# A minibinder on the helical face of Csm2

The binder covered a largely helical surface of the bacterial CRISPR system Cms protein Csm2, where a nonpolar patch is bordered by charged side chains and a stretch of loop. The starting design had 81 residues and met this surface with its second and third helices and the loop between them.

Target sequence: MPTPPRQQTRNSGHGGSPNPRTIPSPKTIPRSYRGAKGQLDPFWVDQGAEKEATAFSSLPPTQLRRFFGEVKGLARQLDLLTSQDKKQARLERGQAWARIHPQFAMLKSKVVYAQGRLGSKNMPDAFVQFIINHVAWVRSVEDFEVFLAHFEAVVGFHRYLTTAKG

Starting binder: VTRRERIERALSDFLRLFVRRLRSSSDDDAEEVRAYFLRLLISSMLWFIDEDDDPEGIRLFFDFVRRMRSAYSEFRRRRRQ

Predicted starting complex, target first:
């Protein structure tokens, strides 16, 4: 009695539509990082930060701290490169930014990879969009400084929102 | 005096300083004052409230975030008159 051939296609299409994670495009920046006199626009540390923290309040605090920690690490490198005057030449701020900018840009691929690994529940689309936006919008050390302040405020509001649920 | 009461007293002093700095600032400088004080308040909360679960402390700090927002709105309303 001949055995029928085994079907080879049973596992295809499992889990819904194919999902080559479409990397979202950056949105239009809602305001300049700084006002006409170079002052930090309070939007970034107030209502704008609260809006972002609300949009990804489901993001686990551990993941938020991971990404914020990477940004703080870059800020420390920038400070070291611009204030070090002992055994190597101190860099101008723009030169220091040029040195660290590739590492900042890597946050885009890191957040997309993290979402692919963790899923959208534990790495919300709103947080992926947040990272992609600022990676595209931050173009200078002056922008990066506002983004650092903005991200700190986002962490603060997120801590409040996740505590209020308890 | 408890730790909570010391923090609340410090936050009250901070809010009074914020209001004083607003009153002495130009309209152009007031936005910078708001951004600076709010950054300090949130940064202080994150520093004082480490990974320990202190929901009452977090609520206290954010009560003062709301008070700063209200004080700024009142400052702007008075300048419009």
């Amino acid at each position: 009695m001949p055995t029928p051939p085994r079907q080879q296609t049973r596992n295809s299409g499992h889990g819904g539509s194919p999902n080559p994670r479409t990397i979202p495009s950056p949105k239009t920046i809602p305001r300049s990082y700084r006002g006409a006199k170079g002052q930090l626009d309070p939007f970034w540390v107030d209502q704008g930060a609260e809006k972002e923290a609300t949009a990804f309040s489901s993001l686990p605090p551990t993941q938020l701290r991971r990404f914020f920690g990477e940004v703080k690490g870059l800020a420390r490198q920038l400070d070291l490169l611009t204030s070090q005057d002992k055994k190597q030449a101190r860099l101008e701020r723009g030169q220091a930014w040029a040195r660290i900018h590739p590492q900042f840009a890597m946050l885009k691929s890191k957040v997309v990879y993290a979402q692919g690994r963790l899923g959208s529940k534990n790495m919300p689309d709103a947080f992926v969009q947040f990272i992609i936006n600022h990676v595209a919008w931050v173009r200078s050390v002056e922008d990066f400084e506002v983004f650092l302040a903005h991200f700190e405020a986002v962490v603060g509001f997120h801590r409040y929102l996740t505590t209020a649920k308890g | 005096v408890t730790r909570r009461e010391r923090i609340e007293r410090a936050l009250s002093d901070f809010l009074r300083l914020f209001v004083r700095r607003l009153r002495s600032s130009s309209d152009d400088d007031a936005e910078e004052v708001r951004a600076y004080f709010l950054r300090l308040l949130i940064s202080s909360m994150l520093w004082f409230i480490d990974e320990d679960d202190d929901p009452e402390g977090i609520r206290l700090f954010f009560d003062f975030v709301r008070r700063m927002r209200s004080a700024y709105s009142e400052f702007r309303r008075r300048r419009r008159q």

All structures and binding changes here were computed by a model that assessed each variant's interface, and none was measured. Each variant was compared with the reference, the best design up to that point.

## The nonpolar patch and its acidic border

The first variant put tyrosine in place of Leu38, methionine in place of Ile42 and alanine in place of Val65. After these swaps, the binder was predicted to hold the target far more loosely. On helix 2, Leu38 had rested against target Val45 and Asp46, and Ile42 against target Ala153 and Phe157, while Val65 reached that same ring from helix 3. The model could no longer place the binder reliably. Disrupted packing seemed likely, though no single swap could be blamed.

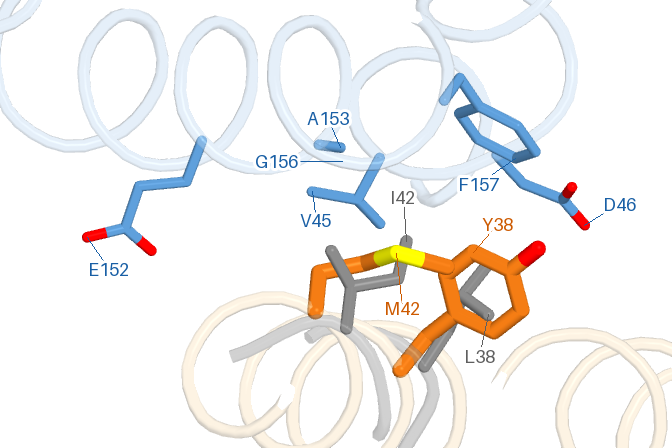
Swaps to Tyr38 and Met42 near target Val45, Asp46, Ala153 and Phe157, with old side chains gray, new ones orange and target residues blue. These views use one predicted model apiece and draw its polar contacts as dashes; some don't hold up in repeat predictions, and the text doesn't count them.

The variant with asparagine in place of Arg69, on helix 3, was by the model's reckoning a far weaker binder. Arginine had formed salt bridges with target Asp46 and Glu50, whereas the short, neutral asparagine found no lasting partner. Helix 2 also lost contacts with target Lys37 and Pro42, suggesting that those bridges helped seat the whole binder.

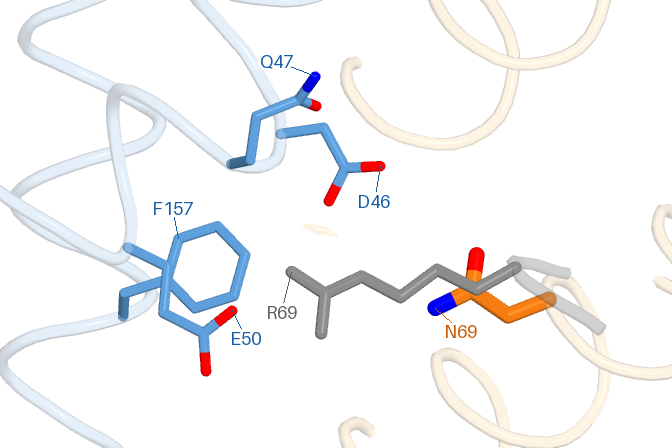
Asparagine in place of binder Arg69, near target Asp46 and Glu50.

## The edge around target Arg159

Threonine in place of Ile58, early in helix 3, boosted predicted binding. Isoleucine had touched target Arg159, Tyr160 and Thr163. Threonine kept the first two, and binder Glu51 settled against Arg159. A smaller, polar side chain may have suited this fairly polar edge. This variant became the reference.

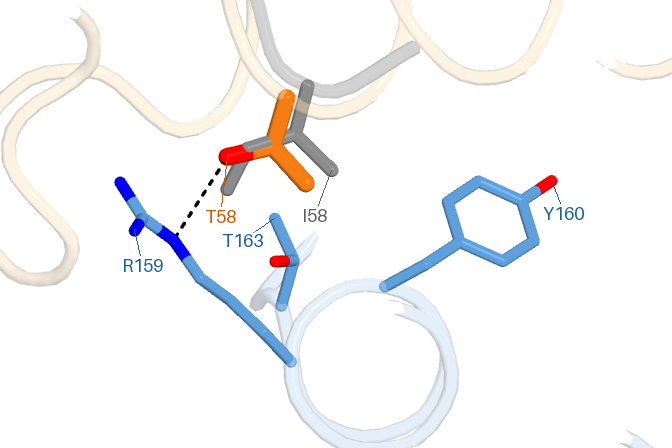
Threonine in place of binder Ile58, beside target Arg159, Tyr160 and Thr163.

Carrying leucine in place of Ile49, glutamine in place of Glu51 and isoleucine back in place of Thr58, the binder was expected to bind much like the reference. In the loop, Leu49 kept the backbone hydrogen bond to target Arg159, while Gln51 gave up a salt bridge with target Arg65 and contact with Arg159. Ile58 regained target Thr163, and binder Asp52 gained a backbone hydrogen bond to Arg159. These changes may have offset one another, so threonine's advantage could depend on its neighbours. The reference kept Thr58.

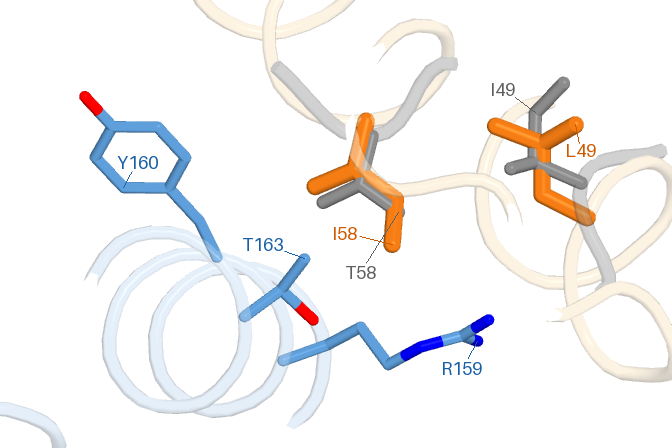
Swaps to Leu49 and Ile58, with target Arg159, Tyr160 and Thr163.

## Around target Pro42

Aspartate in place of Glu31, tyrosine in place of Arg34 and leucine in place of Ile49 together made modelled binding stronger. Early in helix 2, Asp31 stayed against target Pro42. Tyr34 also kept Pro42, but traded arginine's salt bridge with target Asp46 and hydrogen bond to target Gln47 for packing and a hydrogen bond on Asp46. Leu49 held its backbone bond, and binder Pro55, Thr58 and Arg59 closed onto target Ala164. An aromatic ring often sits well against proline, but tyrosine's share of the gain was never isolated. All three swaps were carried forward.

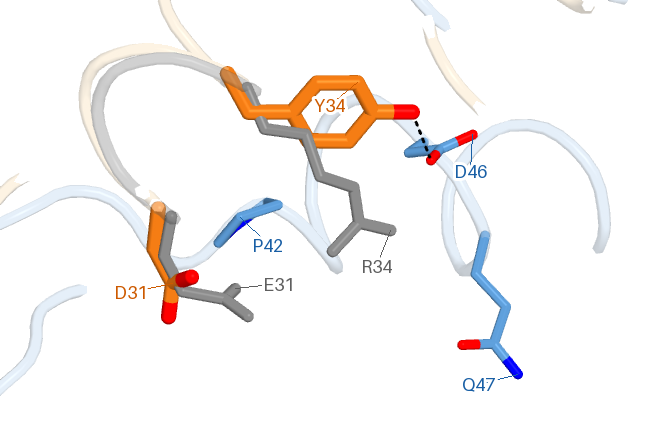
Swaps to Asp31 and Tyr34, near target Pro42, Asp46 and Gln47.

## The central face and its flanks

With valine in place of Phe62, on helix 3, computed binding was far lower. Phenylalanine had spanned target Gly156, Phe157 and Tyr160, and valine reached only Tyr160. Binder Val65 picked up Phe157, but contacts with target Ala164 were lost. Glycine leaves a hollow on a helix surface, which the large ring probably filled.

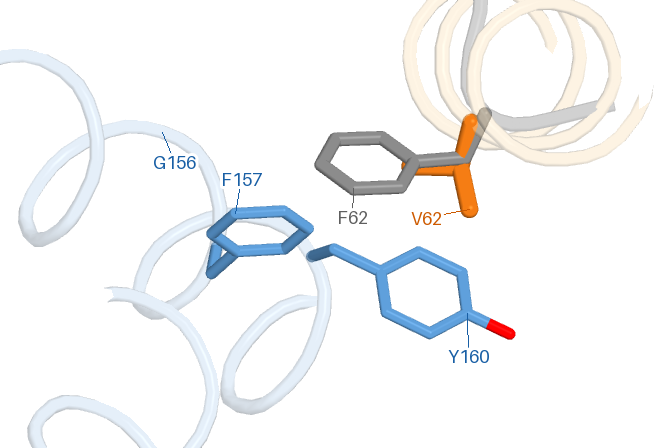
Valine in place of binder Phe62, opposite target Gly156, Phe157 and Tyr160.

After histidine went in place of Arg39, on helix 2, the binder was predicted to hold on about as tightly as the reference. Histidine preserved the packing against target Val45 and Ala149 and added a hydrogen bond to target Glu152, while helix 3 lost contacts with target Ala164. The new bond brought no net gain, and Arg39 stayed.

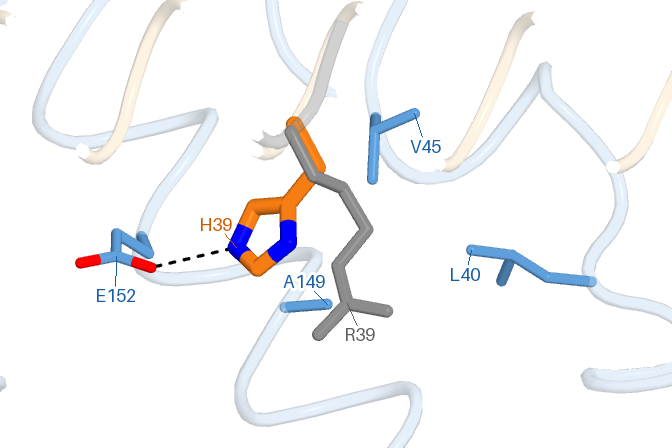
Histidine in place of binder Arg39, near target Val45, Ala149 and Glu152.

The next variant had asparagine in place of Asp31, alanine in place of Glu32 and phenylalanine in place of Ile42, and the model judged it about as good as the reference. Asn31 and Ala32 still met target Pro42 and Gln39, respectively. Phe42 kept target Ala153 and Phe157 and extended to Gly156, as binder Leu46 shifted from that glycine to target Phe68. There was apparently room for a ring, but the swaps were not kept.

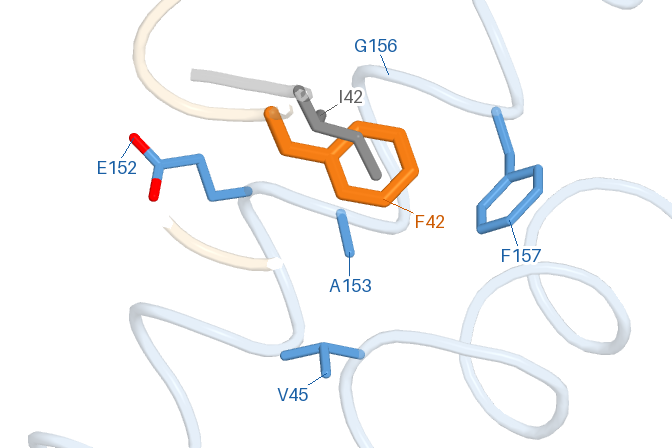
Phenylalanine in place of binder Ile42, by target Ala153, Gly156 and Phe157.

On its own, alanine in place of Glu32 left predicted binding essentially as it was. Glutamate had leaned on Gln39 in the target's loop, whereas alanine only grazed Gln39 and Leu40. That peripheral contact seemed to contribute little.

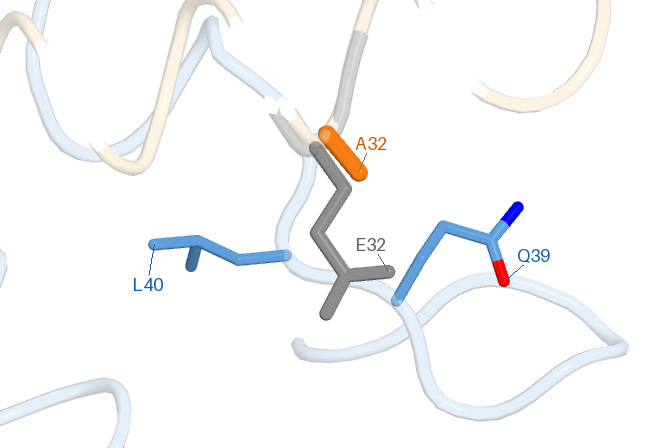
Alanine in place of binder Glu32, beside target Gln39 and Leu40.

Carrying only asparagine in place of Asp31, the binder was expected to bind like the reference. Both similarly sized side chains lay against target Pro42, so the negative charge appeared dispensable.

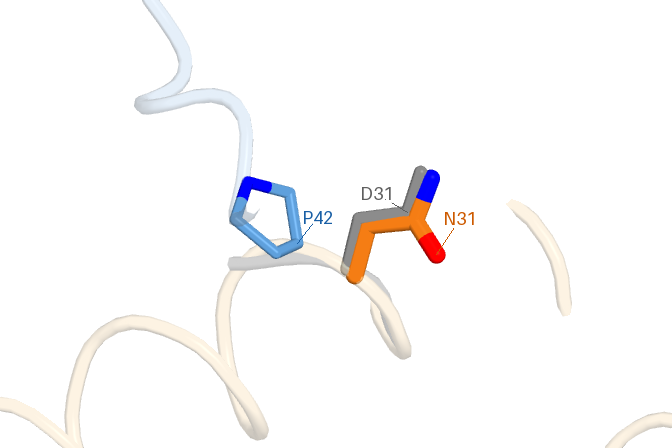
Asparagine in place of binder Asp31, beside target Pro42.

Histidine in place of Ile42, asparagine in place of Met45 and isoleucine in place of Tyr72 made modelled binding weaker. His42 retained target Ala153 and Phe157 and added a hydrogen bond to the backbone of target Val45. Met45 had covered target Gly156, which asparagine merely brushed, and position 72 lost a glancing touch on target Pro42. Bringing polar groups onto the nonpolar patch plausibly cost more than the new bond returned, though the swaps were not tested separately.

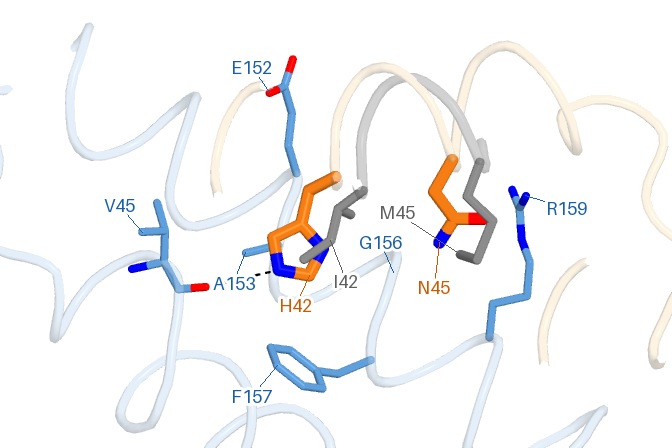
Swaps to His42 and Asn45, near target Val45, Ala153, Gly156 and Phe157.

## Target Glu152 and the surrounding surface

For glutamate in place of Arg23, phenylalanine in place of Ile42 and arginine in place of Ser43, computed binding was about steady. Position 23, on helix 1, had no stable target contact either way, and Phe42 again spread onto target Gly156. Arg43 replaced serine's hydrogen bond to target Glu152 with a salt bridge, and binder Arg39 paired with that glutamate too, losing target Val45. The added charge pairs may simply have balanced lost packing.

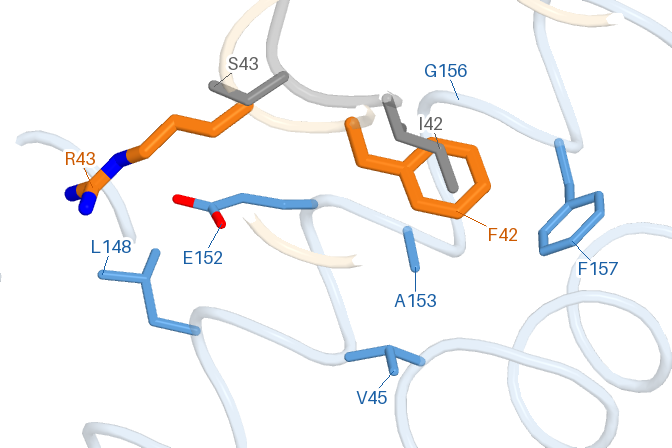
Swaps to Phe42 and Arg43, near target Glu152, Ala153, Gly156 and Phe157.

With asparagine in place of Asp31, arginine in place of Ser43 and lysine in place of Arg79, the binder's predicted grip was about as tight as the reference's. Asn31 stayed on target Pro42, and position 79 remained outside the interface. Arg43 again bridged to target Glu152, perhaps gaining little because water competes for surface charges. The reference stood.

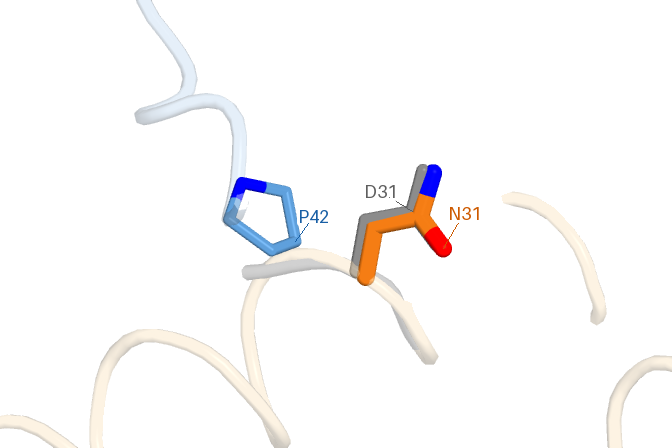
Asparagine in place of binder Asp31, with target Pro42.

A variant with glutamate in place of Arg39, isoleucine in place of Phe62 and histidine in place of Arg69 was, in the model's estimate, a far weaker binder. No dependable placement emerged, so new contacts could not be read. It removed both the ring over target Gly156 and the arginine paired with target Asp46 and Glu50, each already costly to replace alone. Glu39 may also have been repelled by target Glu152.

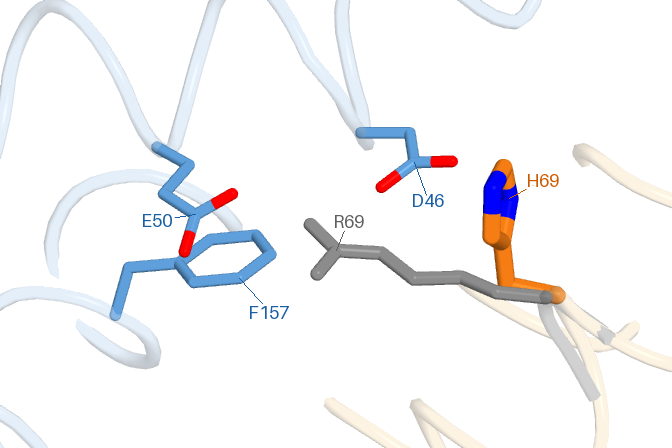
Histidine in place of binder Arg69, laid onto the earlier design's pose, near target Asp46, Glu50 and Phe157.

Asparagine in place of Asp31, histidine in place of Arg39 and alanine in place of Glu56 left expected binding much as it was. Asn31 kept target Pro42, His39 again hydrogen-bonded to target Glu152 while retaining its packing, and position 56 had no persistent partner before or after. Binder Arg59 lost its hydrogen bond to the backbone of target Ala164 without evident net cost.

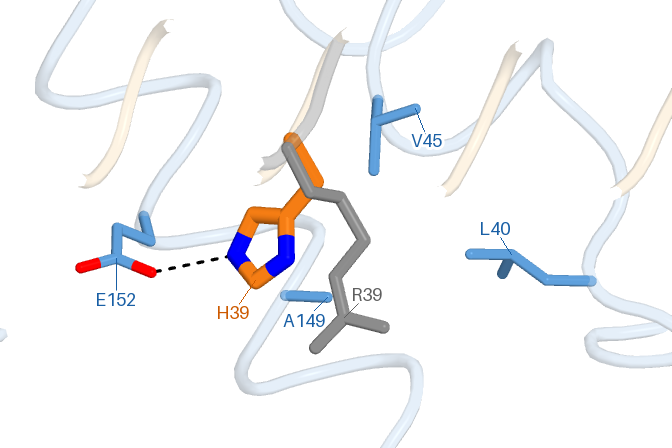
Histidine in place of binder Arg39, among target Leu40, Val45, Ala149 and Glu152.

## The whole interface

The best design came from the fifth variant, with aspartate in place of Glu31, tyrosine in place of Arg34, leucine in place of Ile49 and the inherited threonine in place of Ile58. It was predicted to bind better than the start, with a confidently modelled interface.

Final binder: VTRRERIERALSDFLRLFVRRLRSSSDDDADEVYAYFLRLLISSMLWFLDEDDDPEGTRLFFDFVRRMRSAYSEFRRRRRQ

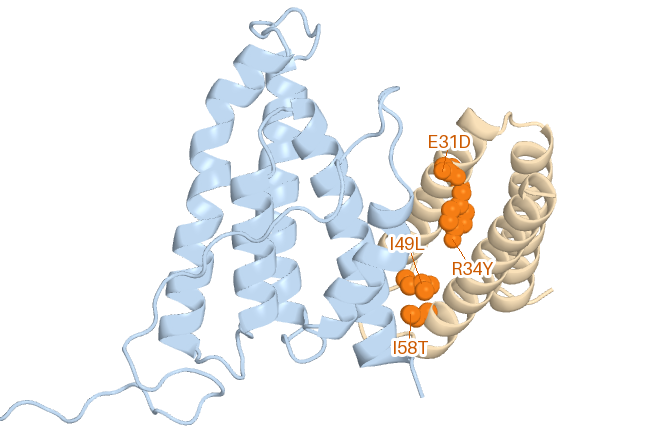
The final complex, with the target pale blue, the binder pale orange and side chains that differ from the start as orange spheres.

The predictions most clearly favored two binder anchors: a large aromatic ring at 62, over target Gly156, Phe157 and Tyr160, and a long, positive arginine at 69, reaching target Asp46 and Glu50. Combined swaps also pointed to nonpolar packing from binder Leu38, Met45 and either isoleucine or phenylalanine at 42. At the edges, the model preferred a small, polar threonine at 58, and Tyr34 in company with Asp31 and Leu49. Binder positions 31, 32, 39 and 43 tolerated some change, though variants with extra bonds to target Glu152 gained nothing overall. The changes to avoid, by these predictions, were shrinking either anchor and, less certainly, reshaping several central packing residues at once or setting polar side chains on the nonpolar patch.